Designing a nanobody against a UspA domain-containing protein

The target is a UspA domain-containing protein from Eubacteriales: MKKRKVLIPIDGSEKSLESLKYLKEYYSPEKVEIILLHVREIVFIDGMSVSDELRDAELIGKRILDKASSLIEEYDCKCEFLFGYAADEILNYAEENDIDVIVMAKNTQKKFVALVGSVTAHVAKKTKCTLVIVPEV

The starting nanobody, numbered sequentially along its chain, is: QVQLVESGGGLVQPGGSLRLSCVASGFTISRYFMNWFRQAPGKEREFVAGVIGRRGNTYYADSVKGRFTVSRDDAKNTVYLQMNSLKPEDTGVYYCKRFGFTGNGGLWGQGTQVTVSS

Predicted structure:
Amino acid sequence: MKKRKVLIPIDGSEKSLESLKYLKEYYSPEKVEIILLHVREIVFIDGMSVSDELRDAELIGKRILDKASSLIEEYDCKCEFLFGYAADEILNYAEENDIDVIVMAKNTQKKFVALVGSVTAHVAKKTKCTLVIVPEV
Amino acid sequence: QVQLVESGGGLVQPGGSLRLSCVASGFTISRYFMNWFRQAPGKEREFVAGVIGRRGNTYYADSVKGRFTVSRDDAKNTVYLQMNSLKPEDTGVYYCKRFGFTGNGGLWGQGTQVTVSS
């Protein structure tokens, strides 16, 4: 039986990790292959060591993805870490890897003035595959 | 299948120039942070230069600013490193890297040796 490929962007916030709880509720492990994706924006400031920043970003990205994957050990799961702009990288990855479903949190910011986060809104506007937006708990 | 293949290394005198190439297959380089790293004997790999995103912004280590230029040719899916005014301190194995990681680790090429010696 062909497994659906499900892409789940993870930004390290508690809200982004809560979409994993909804994954477990609605998707059986035997029916899906999970890709956890963390995207880090690159901001280099004068006087900053580029080598140190890249090393730190890799370490932080690994911790974020290890934590997320530990919450879904029963699933067939692959972790991906990319630099770039989050919405663009999510859309590009989904297209290049024939992703069937993207599962995203509605808003990962601490403030509640925005109903839909900017990354989620951009993906919703441009995606060509199924998008699931997980509400706040 | 994703792959990076470096070429263009060699032996050059101080003050000379070399142009390194990194041909990518299995993915589109303009969608990723593409980097050059180098490793001198007994030292850790260190960042040299990189180019990122659709806008093609470039970044350089302080030790190479003004002497090295990173560029890419999206039609050939190739990243270049033009190295001018080479110094003995630039000696090492130069690696192309797609930054980030997939499953078991990042994507690196096998490297090309650059030796700057009289």

All structures and binding outcomes described here come from computation, and none has been measured.

If R31Q/K97Y is made, the binder is predicted to bind worse than the starting design, our first incumbent. Arg31 in CDR1 and Lys97 in CDR3 form salt bridges with the target's Glu96 and Glu58, respectively. Both replacements are neutral, and the mutant cannot be placed reliably on the target. Lost charge pairing is a plausible cause, though neither swap is tested alone.

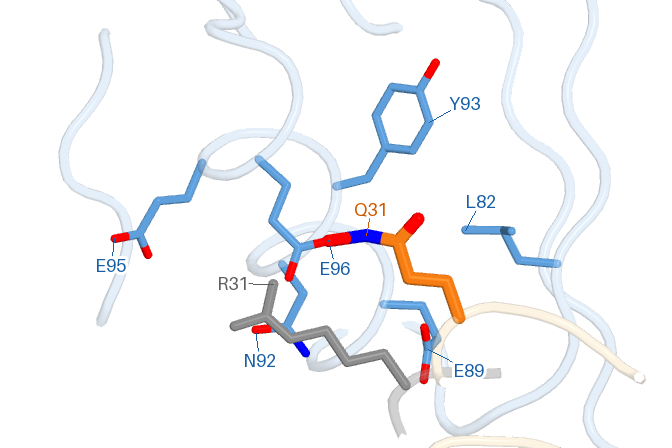
R31Q near target Asn92, Tyr93 and Glu96, with the old side chain gray, the new one orange and target residues blue. Only one of the repeated predictions is pictured each time, with dashes for its possible hydrogen bonds; the text counts only contacts that most of the models share.

Against the target, the S30R/F101Y form is predicted to perform better than the incumbent. In CDR1, Ser30 has no stable contact, whereas Arg30 grazes the target's Glu96. In CDR3, Tyr101 still lies against target Lys62 and Leu65, gives up the contacts Phe101 made with Phe81, and uses its added hydroxyl to hydrogen-bond to Asp66. Either swap could help on this acidic surface, and both are carried forward.

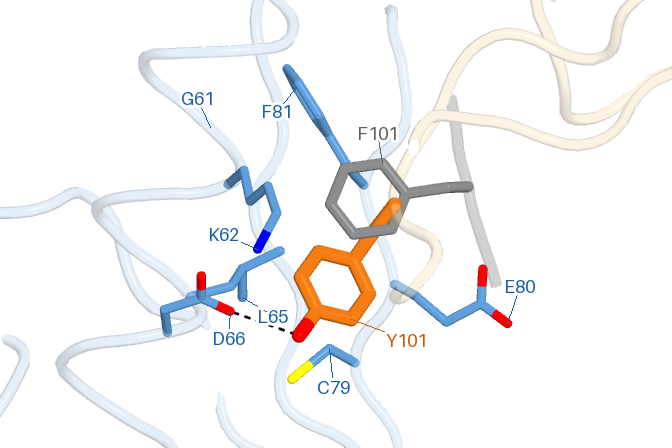
F101Y near target Lys62, Leu65, Asp66 and Phe81.

For the binder carrying K97N/F99N, predicted association is strongly disfavored relative to the incumbent. Lys97 pairs with the target's Glu58, and Phe99, also in CDR3, nestles among target Leu54, Ala57, Glu58, Phe81 and Phe83. Asparagine supplies neither a charge nor a broad nonpolar face, which may explain why no dependable binding mode emerges.

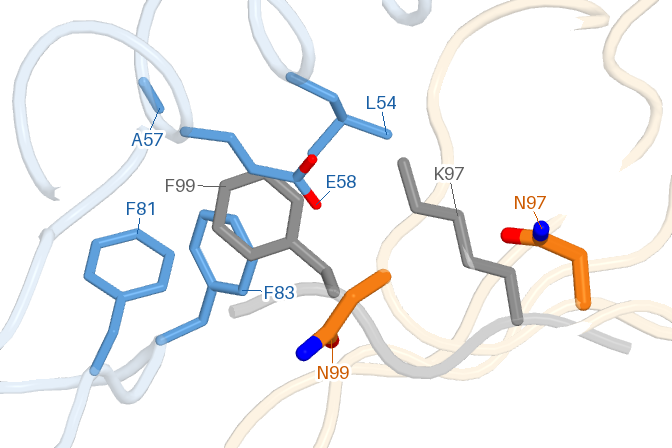
K97N/F99N near target Leu54, Glu58, Phe81 and Phe83.

If G105L is made, the binder is expected to bind about equally well. Gly105 in CDR3 only brushes the target's Glu58, while leucine rests against both Glu58 and Lys62. Extra nonpolar contact with these charged residues apparently adds little, and the incumbent stays.

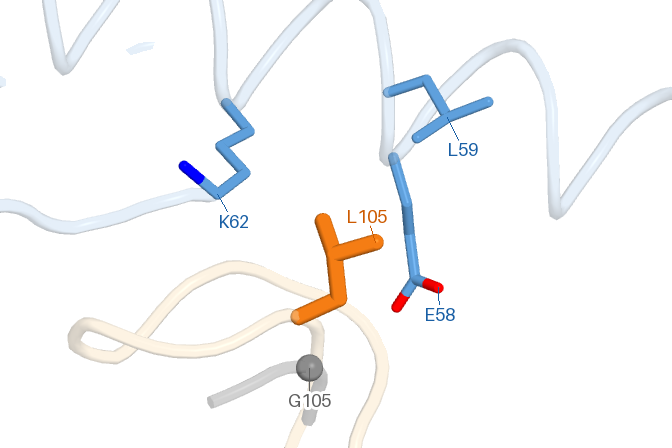
G105L near target Glu58 and Lys62.

The I29V/G106R form is predicted to outperform the incumbent. Position 29 in CDR1 makes no lasting contact with either side chain. In CDR3, Gly106 hardly reaches the target's Glu58, but Arg106 forms a salt bridge with it. Meanwhile, the binder's Tyr101 moves against Glu58 and lets go of Leu65 and Asp66. The new ion pair is the likelier source of the gain, although the swaps are not separated. Both enter the incumbent.

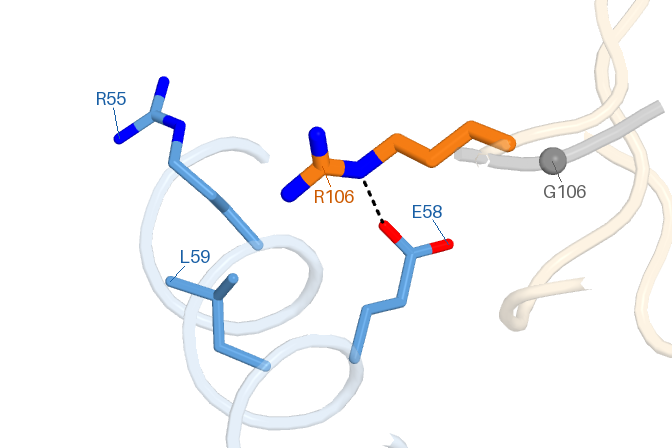
G106R near target Arg55, Glu58 and Leu59.

With N35Q/F99R, modelled association is much less favorable than for the incumbent. Asn35 in CDR1 just skims the target's Leu54, and glutamine lengthens that side chain. Arginine at 99 brings a charge to a largely hydrophobic site that also includes the target's Arg40. That mismatch may be why the mutant finds no convincing position.

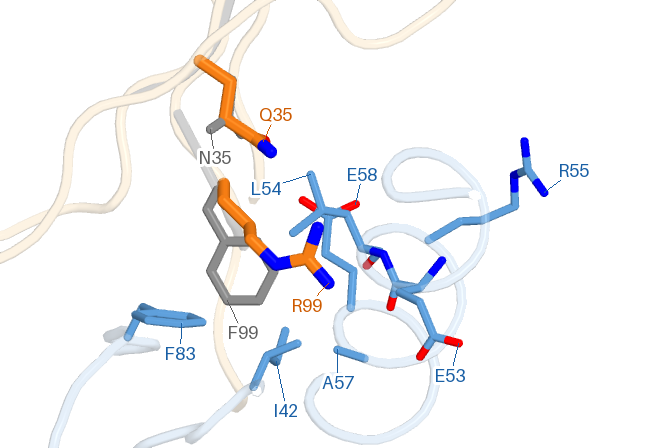
N35Q/F99R laid onto the earlier design's pose, near target Ile42, Leu54, Glu58 and Phe83.

If F99L/R106K is made, the binder is predicted to bind far worse. Of the target residues surrounding Phe99, leucine retains only Phe83. Lys106 remains positive but fails to hold Glu58 as arginine did, and the whole binder shifts. Both swaps conserve general chemical character, so shape and reach may matter as well.

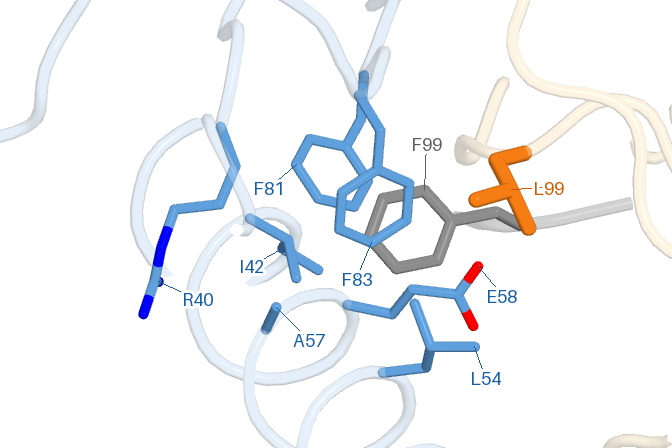
F99L near target Leu54, Phe81 and Phe83.

Against the target, the F99K form performs far worse than the incumbent in the prediction. The ring's contacts with target Ile42, Leu54, Phe81 and Phe83 give way to no trustworthy arrangement at all. Because this swap stands alone, it suggests that a flexible, charged chain cannot replace the ring, even with the target's Glu58 nearby.

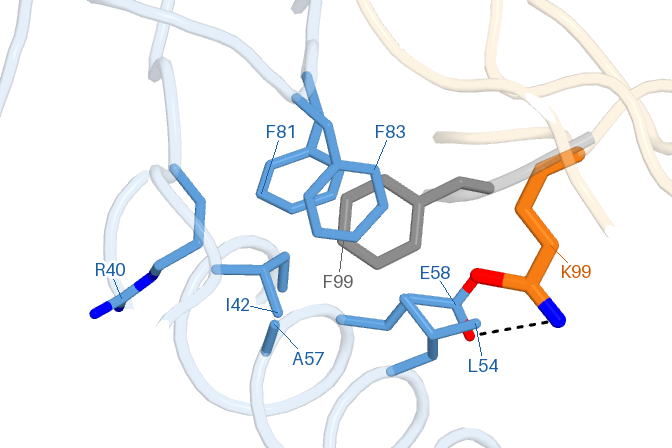
F99K near target Arg40, Leu54, Glu58 and Phe83.

For the binder carrying F33T/R55K, computed association is heavily disfavored. Phe33 in CDR1 covers the target's Phe44, Leu54 and Phe83, whereas the small threonine reaches only Phe83. In CDR2, Lys55 lies against target Tyr85 just as Arg55 did. The contacts therefore point toward lost hydrophobic cover at 33, without proving it responsible.

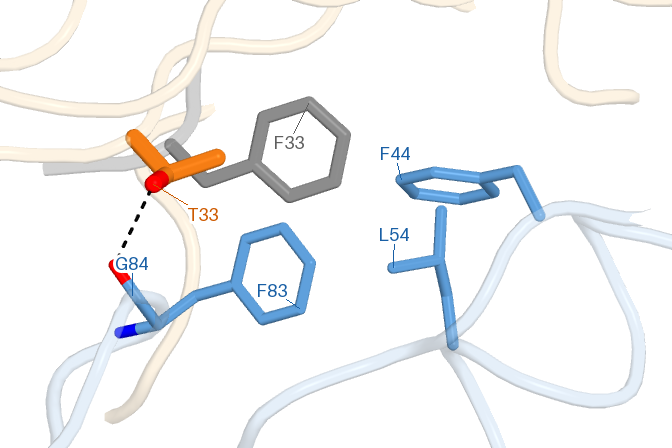
F33T near target Phe44, Leu54 and Phe83.

If F99L is made alone, the binder is expected to bind far worse. Leucine touches the target's Leu54 and Phe83 but loses Arg40, Ile42, Ala57, Glu58 and Phe81. The binder's Phe33 also slips off Leu54. This swap is thus sufficient for a large predicted loss without R106K, and the site seems to need an aromatic ring's breadth as well as hydrophobicity.

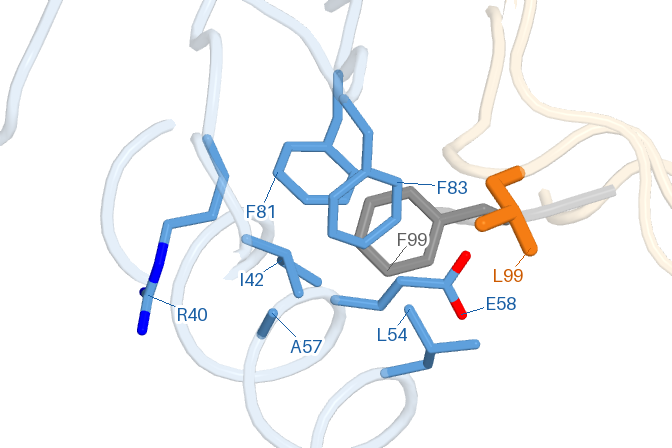
F99L near target Ile42, Leu54, Phe81 and Phe83.

The R54E form is predicted to fall far below the incumbent. Arg54 in CDR2 forms salt bridges with the target's Glu89 and Glu96 and leans on Asn92. After the charge reversal, no credible complex is obtained. Repulsion from the glutamates of this target helix is the natural inference.

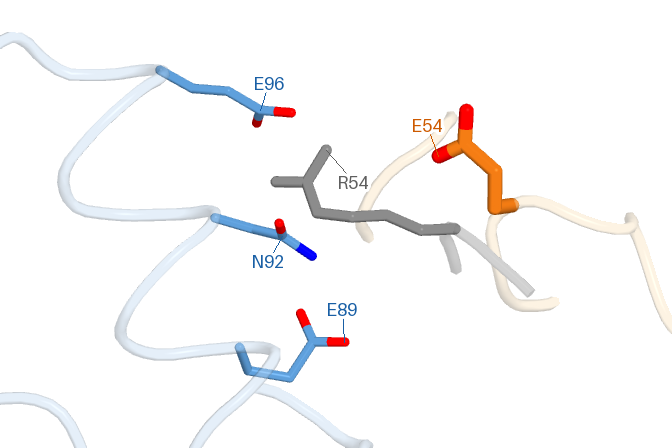
R54E near target Glu89, Asn92 and Glu96.

With F99T/Y101W, predicted association is sharply disfavored relative to the incumbent. Threonine removes the ring from the hydrophobic site at target Phe81 and Phe83, while tryptophan enlarges the side chain that lay along Glu58 and Lys62. The mutant's placement is uncertain. Earlier results at 99 could account for this, so little can be concluded about tryptophan.

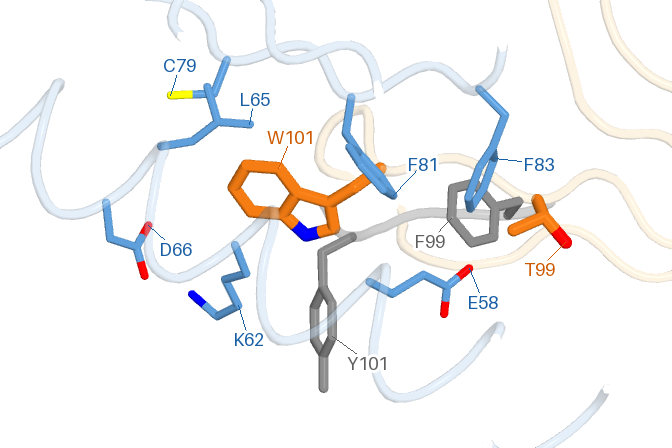
F99T/Y101W near target Glu58, Lys62, Phe81 and Phe83.

If I52N is made, the binder is predicted to bind far better. Ile52 in CDR2 simply rests on the target's Phe83. Asparagine keeps that contact and adds a hydrogen bond to the Phe83 backbone, something a hydrocarbon side chain cannot do. Nearby, the binder's Arg54 trades target Glu89 for Glu95 and hydrogen-bonds to Asn92, while its framework Phe47 gains target Phe44. The new backbone bond plausibly seats CDR2 more favorably, and this mutant becomes the incumbent.

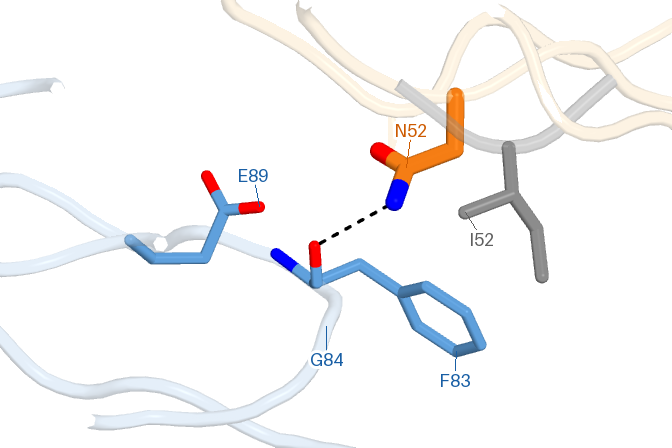
I52N near target Phe83, Gly84 and Glu89.

Against the target, the Y101T/R106E form is expected to perform far worse than the incumbent. Tyr101 spans the target's Glu58, Leu59 and Lys62, but threonine manages only a glancing contact with Phe81. Glu106 replaces the salt bridge to Glu58 with a close approach of like charges. Lost packing and repulsion may both contribute.

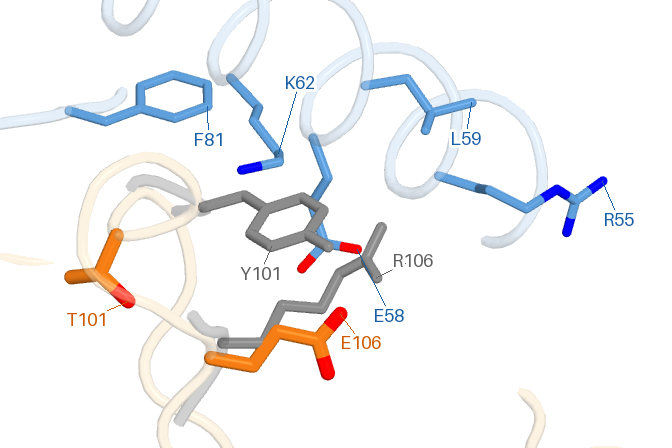
Y101T/R106E near target Glu58, Leu59, Lys62 and Phe81.

For the binder carrying Y32M, modelled association is strongly disfavored. Tyr32 in CDR1 lies on the target's Leu82 and hydrogen-bonds to Glu80. Methionine preserves the packing but has no hydroxyl for the bond. The binder's Tyr101 and Arg106 also lose their interactions with Glu58, suggesting that Tyr32 helps position more than its own loop.

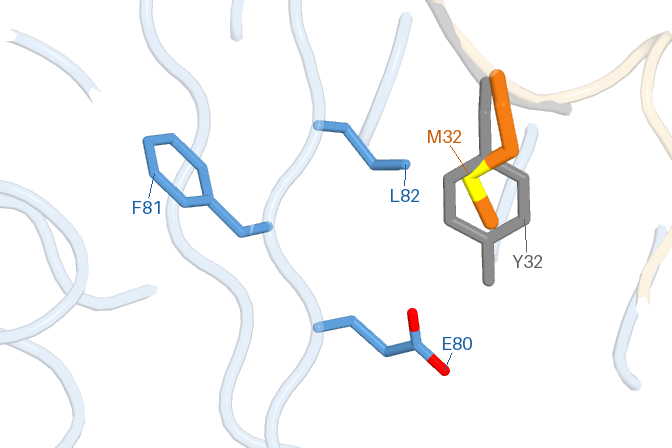
Y32M near target Glu80, Phe81 and Leu82.

If F33L is made, the binder is predicted to bind far worse. Like threonine before it, leucine keeps the target's Phe83 and loses Leu54. The binder's Arg54 also gives up its bonds to Asn92 and Glu95. With this swap isolated, it appears that position 33 needs the full ring to span the hydrophobic patch.

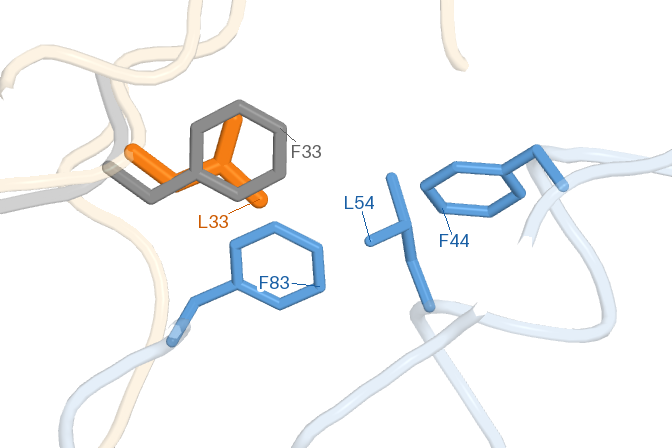
F33L near target Phe44, Leu54 and Phe83.

The Y59F/G100D form is computed to perform far worse than the incumbent. In CDR2, Phe59 stays on the target's Phe44 but exchanges Phe83 for Ile42. In CDR3, Gly100 hydrogen-bonds through its backbone to target Glu58, whereas aspartate loses that bond and puts a negative charge close by. The binder's Phe47 also loses its backbone bond to Ser51. The acid is a reasonable suspect, but the effects cannot be separated.

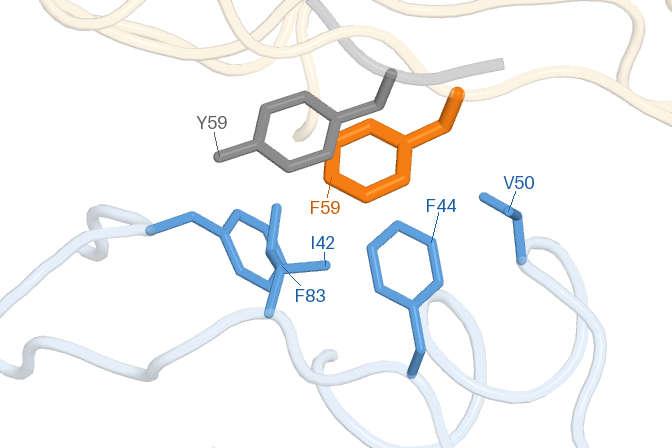
Y59F near target Ile42, Phe44 and Phe83.

With G100R, predicted association is again much less favorable than for the incumbent. Although its charge should suit the target's Glu58, arginine makes no stable contact, and the backbone hydrogen bond disappears. The binder's Arg30 and Arg54 lose salt bridges to Glu96 and Glu95, respectively. Since both an acid and a base lose the backbone bond, glycine's small size or conformational freedom may be what this loop requires.

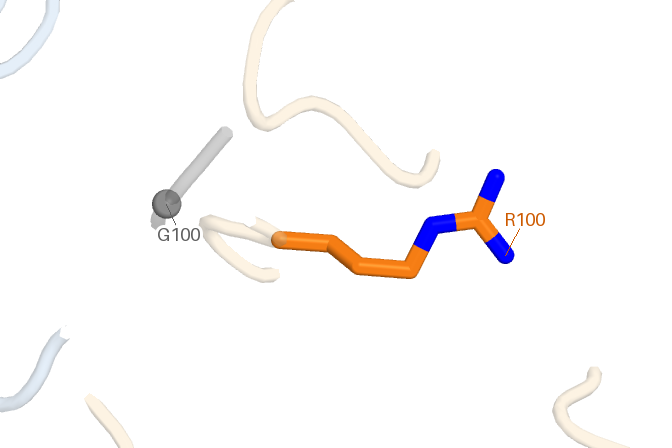
G100R with the old binder laid onto the new pose, where no target residue is close enough to be drawn.

The best design overall carries I29V/S30R/I52N/F101Y/G106R. It is predicted to bind far better than the start, with a confidently modelled interface, and its sequence is: QVQLVESGGGLVQPGGSLRLSCVASGFTVRRYFMNWFRQAPGKEREFVAGVNGRRGNTYYADSVKGRFTVSRDDAKNTVYLQMNSLKPEDTGVYYCKRFGYTGNGRLWGQGTQVTVSS

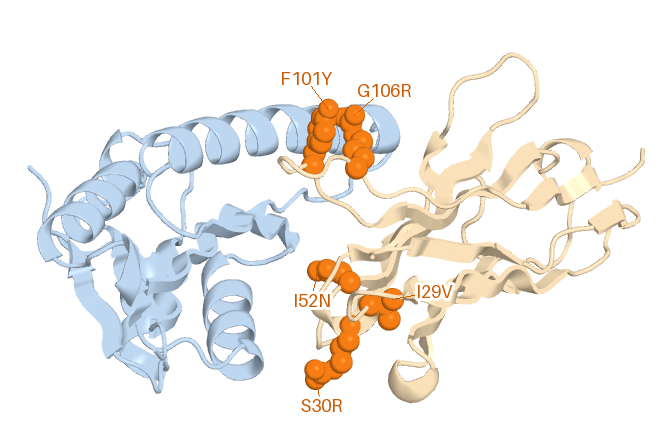
The final complex, with the target pale blue, the binder pale orange and side chains that differ from the start shown as orange spheres.

The predictions favor an aromatic core, with binder Phe33 and Phe99 covering the target's Leu54 and Phe83. Phe47 and Tyr59 extend that cover to Phe44, and Tyr101 lies along the helix bearing Glu58 and Lys62, though their individual worth is less certain. Around the core, the predictions favor precise hydrogen bonds: Asn52 to the target's Phe83 backbone, Tyr32 to Glu80, and the Gly100 backbone to Glu58. They also favor positive side chains facing the target's acids, with Arg30, Arg31 and Arg54 at Glu96, Arg54 also at Glu95, and Lys97 and Arg106 at Glu58. They disfavor smaller or nonaromatic residues at binder positions 33 and 99, methionine at 32, replacement of Gly100, and negative charges facing the target's glutamates.